Q: What is the target, and where does the binder sit?

A: It is an archaeal YCII-related domain-containing protein, possibly just one domain. The site combines helix, strand and loop surfaces, with many nonpolar side chains among polar ones.

Q: Here is the target sequence: MVKKLYFFCIIKPYRQDFITNPNIEENKIMSDHFNYLKGLLKQKKLYLAGPTLIPEDPTGIIILEAETEEEATKLLNEDPSIKSGMQKIVEFRPIRLSLTRNS

And the starting minibinder, 83 residues long: SSDDVSSYAAAAFAMMWWIPLAIAAFKKEKGKKLSGKERRELQRRLRRLEEMLEQILEEAEEEGDEDLVEEVRELLEEVRELQ

Folding the sequences together gives this model.
Amino acid sequence: MVKKLYFFCIIKPYRQDFITNPNIEENKIMSDHFNYLKGLLKQKKLYLAGPTLIPEDPTGIIILEAETEEEATKLLNEDPSIKSGMQKIVEFRPIRLSLTRNS
Amino acid sequence: SSDDVSSYAAAAFAMMWWIPLAIAAFKKEKGKKLSGKERRELQRRLRRLEEMLEQILEEAEEEGDEDLVEEVRELLEEVRELQ
């Protein structure tokens, strides 16, 4: 059995005003970001993702599933929103899924 | 063209990921004492969000996603009430 590792990631948009005033290029980049994450979900490389709901501090939470830290790092950096600088990586750390609803 | 359609559908779903946060931000801004210029800018941004939600609604209806249609209609109603 291939052992899976999990990585807790926090990302944030480079500017807070994006949430209420995105430009056309930013919207396209965030669309590409969402499609990328959906692709990872289908490949079982994404465990969960979602935004926090605090408008003063826009934040995306991502839990990646990968065989190695090197793979997880590559997956995160290949995200169009990270590659473009639209979003910044604030946290990246291994975690253990000790308690989940379906485990 | 098929790539273009896929991009619009993906954009629509991406905005659903952020739209509840955007509505919360707009509610906070509307509760402030705003200048006439600031109020006009807020209304412009709300109109843009409304237009995006209308596009998402069209795509959800075309796909027959009744649960998404209901969610988008609720969000549209909130945005329209803020205007």

How do we judge a swap?

A: All structures and effects on binding are computed, presumably reasonable guesses from a structure prediction model rather than measured results. Each trial is compared with the template, the best design so far. Residues are the binder's unless marked as the target's.

Q: What happens with F13->Y, A14->Q and R48->I?

A: F13 and A14 rest against target F34, while R48 hydrogen-bonds to target N21 and P22. The trial ranks lower, with no reliable placement. Crowding at position 14 or losing arginine's bonds could be responsible.

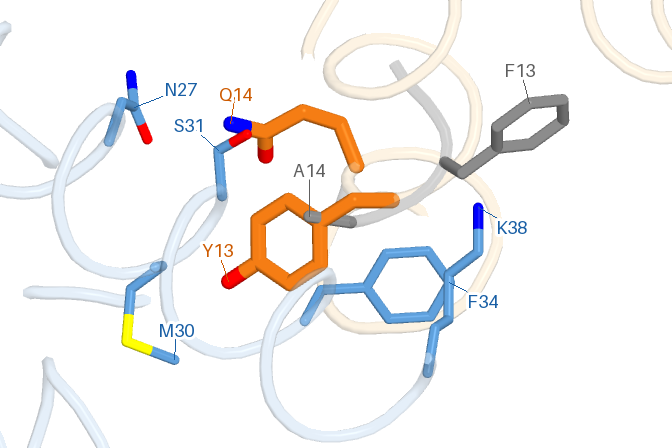
A14->Q and F13->Y, old side chains gray and new orange, with target N27, M30, S31, F34 and K38 in blue. Here and below, any dashes link polar atoms that lie close in one sampled model; the text counts only contacts that most of the models share.

Q: And A25->D with R48->E?

A: A25 grazes target T20 and P55; R48 makes those same hydrogen bonds. The pair is predicted to impair binding. The pose is uncertain, but glutamate, like isoleucine, cannot replace arginine as a donor.

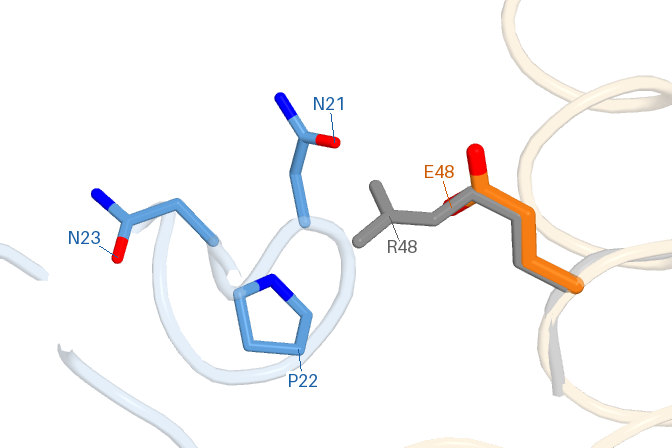
R48->E, laid onto the earlier pose, with target N21, P22 and N23.

Q: What about A10->M, F13->Y and A14->G?

A: A10 brushes target S31, F34 and N35; the others lean on target F34. This ranks higher and becomes the template. M10's backbone hydrogen-bonds to target S31, and A25 settles against target P55. Since Y13 also appears in a losing trial, its companions probably matter.

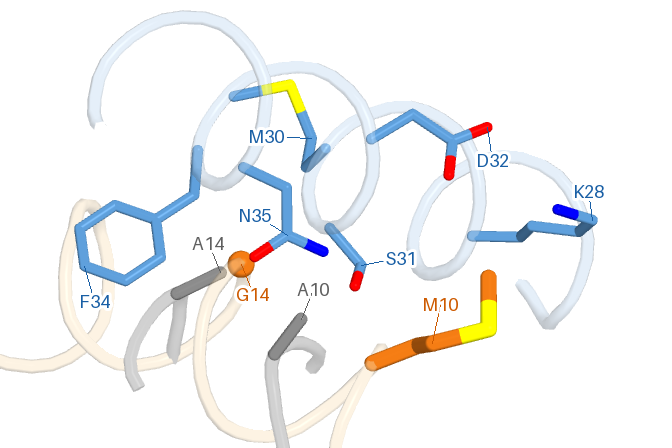
A14->G and A10->M with target M30, S31, F34 and N35.

Q: How do L21->H and A25->Q fare?

A: Both sit in helix 2, L21 against target I19, L53, I54 and P58, and A25 against target P55. Predicted affinity is far lower. No dependable pose emerges; polar groups probably suit this greasy patch poorly.

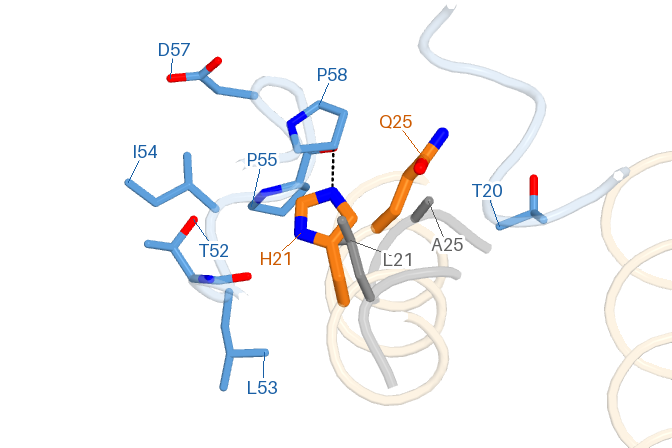
L21->H and A25->Q with target L53, I54, P55 and P58.

Q: And Y13->L with L21->M?

A: Y13, in a loop, skims target F34, while L21 occupies that patch. The variant ranks worse and cannot be placed confidently. Nonpolar character alone seems insufficient, though either swap could be responsible.

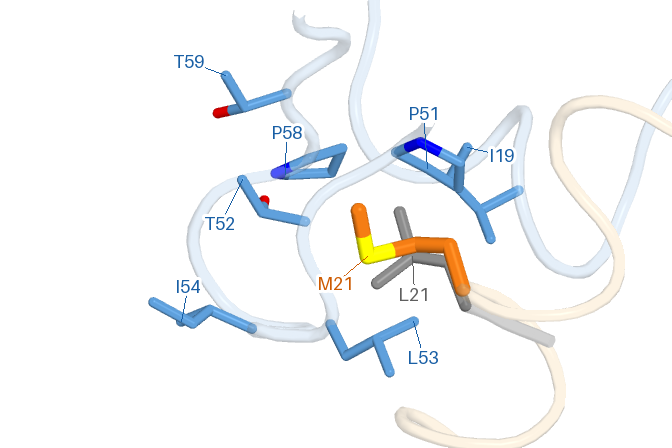
L21->M with target I19, L53, I54 and P58.

Q: What do A11->G and A22->L do?

A: A11's backbone hydrogen-bonds to target S31, and A22 meets target I19. The swaps are predicted to improve binding, and both are kept. G11 has no steady partner, and L22 lightly touches target I19 and T20. M16 takes over target F34 from W17, which gains target M30 and G60, although M10 loses its backbone bond. Helix 2 may be seating better.

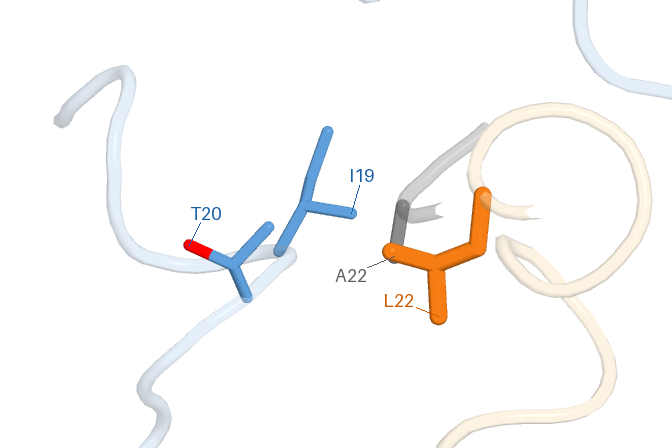
A22->L with target I19 and T20.

Q: What about G11->N and P20->F?

A: G11 lacks a steady contact; P20 lies against target P51. This ranks far lower, without a trustworthy pose. Phenylalanine may be too bulky, or the loop may need glycine's flexibility.

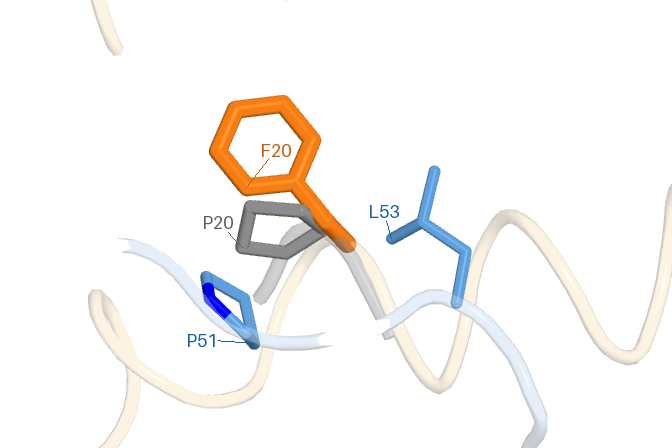
P20->F with target P51 and L53.

Q: And S7->I with W18->V?

A: S7 contacts target P22, while W18 spans target P13, I19, M30, P51, P58 and T59. By the model, binding is far less likely. Placement is uncertain, but valine presumably cannot fill tryptophan's space.

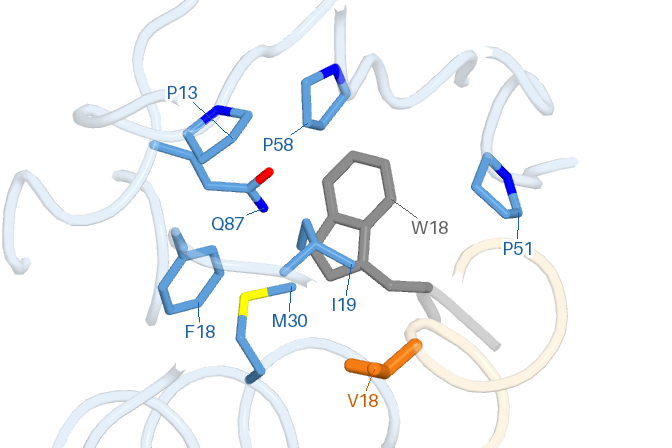
W18->V with target P13, I19, M30, P51 and P58.

Q: How about M15->V, W17->L and L21->V?

A: M15 touches target P22; W17 covers target M30, H33, L37, A49, G50 and G60; L21 meets target L53, I54, P55 and P58. The trial ranks worse. V15 grazes target N27, L17 packs only against target F34, and V21 meets target I19, P51 and P55. The smaller side chains probably fill the site less well.

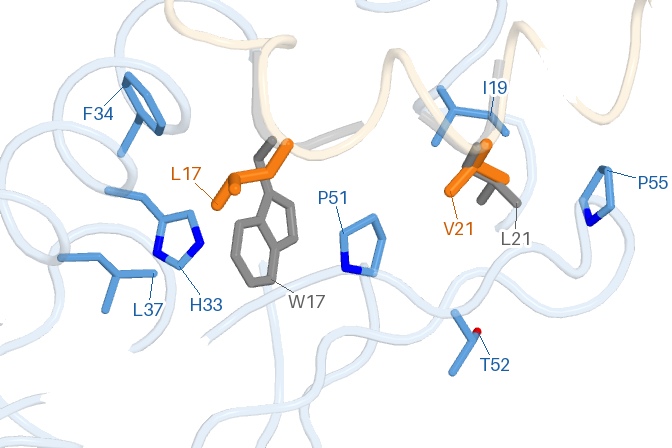
W17->L and L21->V with target I19, F34, L37, P51 and P55.

Q: What comes of A9->G and I19->A?

A: Neither A9, in helix 1, nor the binder's I19, in helix 2, steadily touches the target. Predicted affinity is far higher, making this the template. The new residues also lack steady contacts; Y13's backbone gains a hydrogen bond to target S31, and W18 loses target M30. These contacts do not explain so large a gain.

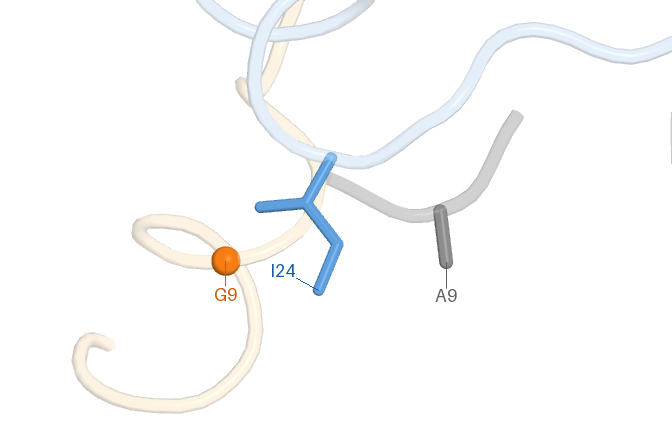
A9->G, with the old binder laid onto the new pose, and target I24.

Q: And V5->L with W18->I?

A: V5 has no steady partner, whereas W18 nestles among target P13, I19, P51, P58 and T59. The pair ranks far worse. Of those, I18 retains only target I19, and the backbone bonds from G11 and Y13 to target N27 and S31 disappear. Losing the broad ring is the likely cause.

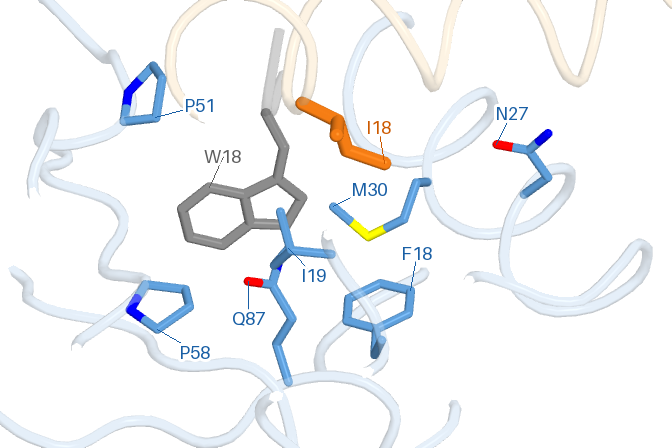
W18->I with target I19, N27, P51 and P58.

Q: What about G11->L, L21->K and A24->M?

A: G11 bonds to target N27, L21 sits on its nonpolar patch, and A24 touches target L53. The swaps are predicted to impair binding greatly. No convincing pose results; burying lysine's charge is one plausible cost.

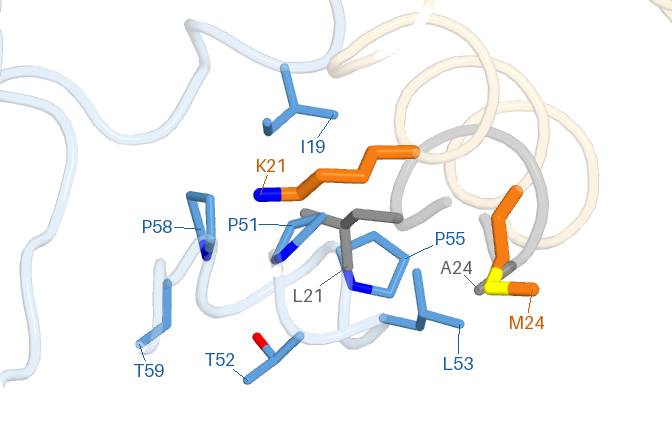
L21->K and A24->M with target L53, P55 and P58.

Q: How do A12->K, W18->I and L46->I fare?

A: A12 skims target S31, W18 fills its pocket, and L46 makes no steady contact. This ranks far lower. K12 still skims, while I18 again keeps only target I19 and both loop bonds vanish. The repetition points to W18->I.

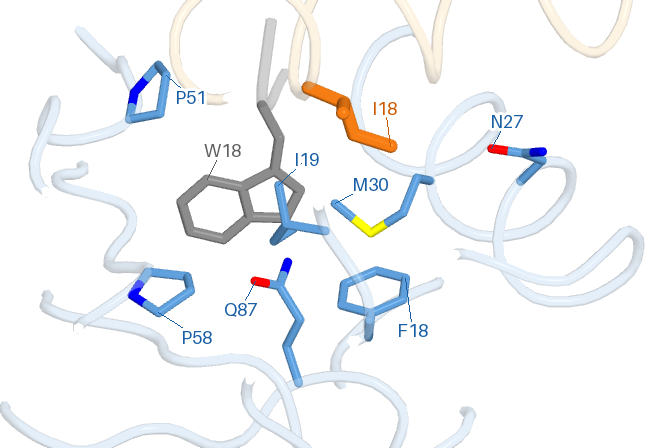
W18->I with target F18, I19, M30, P51 and P58.

Q: And W18->R, L21->K and A24->V?

A: The originals together cover target P13, I19 and much of the stretch from target P51 to T59. Predicted affinity falls sharply. The pose shifts: R18 meets target F18, I19 and P22, K21 target I19, P55 and P58, and V24 target P55. R18's hydrogen bond to target I19's backbone apparently cannot offset losing the ring and both loop bonds.

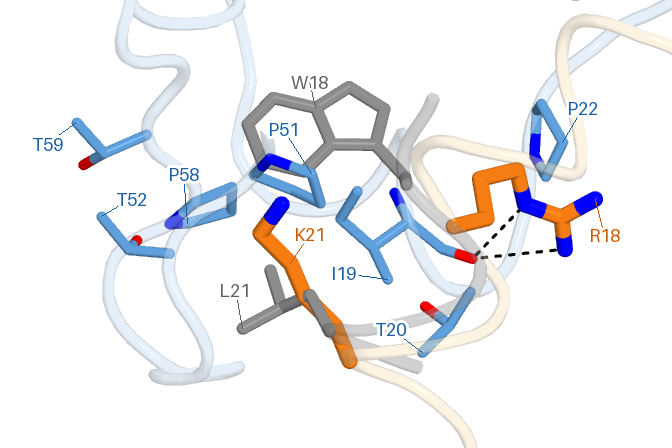
W18->R and L21->K with target I19, P22, P51 and P58.

Q: What happens with L22->Y and D65->P?

A: L22 rests on target I19 and T20; D65, in a loop, brushes target K38. The model finds binding much less likely and gives no firm pose. Tyrosine may be oversized, or proline may distort the loop.

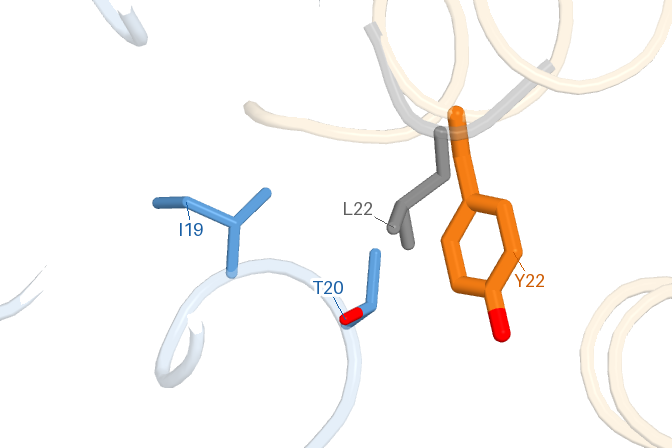
L22->Y with target I19 and T20.

Q: What about A25->L and L68->A?

A: A25 contacts target P55, and L68, in helix 4, contacts target F34 and K38. The variant ranks far worse. L25 gains no partner, A68 loses contact, and G11's bond goes. Lost support from helix 4 may contribute, though neither swap is isolated.

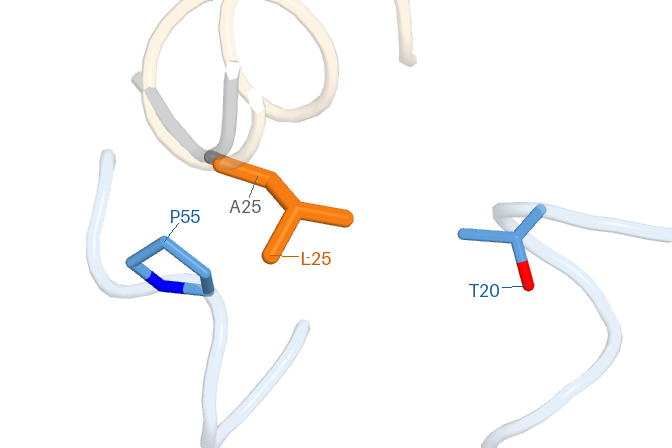
A25->L with target T20 and P55.

Q: And M10->R, G14->Y and W18->Y?

A: M10 grazes target N27 and K28, G14 grazes target N27, M30 and S31, and W18 occupies its pocket. This ranks much lower. R10 and Y14 make only glancing contacts. Y18 meets target I19 and P22 and hydrogen-bonds to target N27, while both loop bonds and L68's contact with target F34 disappear. Tyrosine seems a poor stand-in, though bulk at position 14 may also hurt.

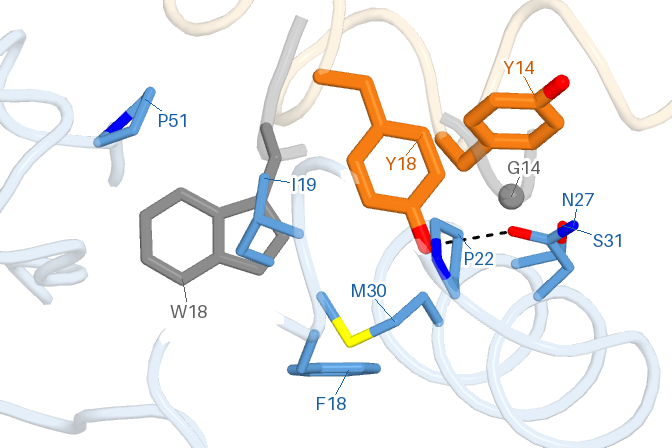
W18->Y and G14->Y with target I19, P22, N27 and S31.

Q: Which design is best overall?

A: The template carrying A9->G, A10->M, A11->G, F13->Y, A14->G, I19->A and A22->L. It ranks far better than the start, with a confidently predicted interface.

Its sequence is: SSDDVSSYGMGAYGMMWWAPLLIAAFKKEKGKKLSGKERRELQRRLRRLEEMLEQILEEAEEEGDEDLVEEVRELLEEVRELQ

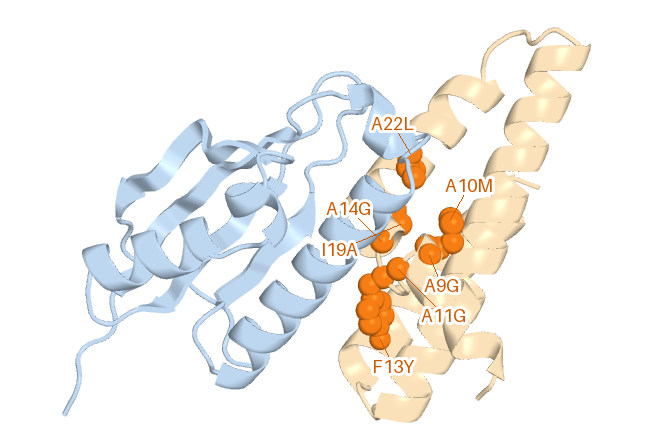
The final complex, target pale blue and binder pale orange, with side chains that differ from the start as orange spheres.

Q: What does this target want from a binder?

A: The predictions favor a nonpolar face on helix 2 built around tryptophans: W17 against target M30, H33, F34 and L37, and W18 among target P13, I19, P51 and P58. Beside them, L21 covers target L53 to P55, L22 meets target I19 and T20, and compact P20, A24 and A25 complete the face. M16 and L68 add nonpolar packing on target F34.

They also favor glycines at 9, 11 and 14 and alanine at 19, though only as parts of combined swaps, with the G11 and Y13 backbones bonding to target N27 and S31. K28 and E63 supply salt bridges to target E56 and K38.

The clearest thing to avoid is replacing W18. Combined swaps also argue against polar residues at 21 or 25, shrinking W17 or L68, and aromatic bulk at 20 or 22.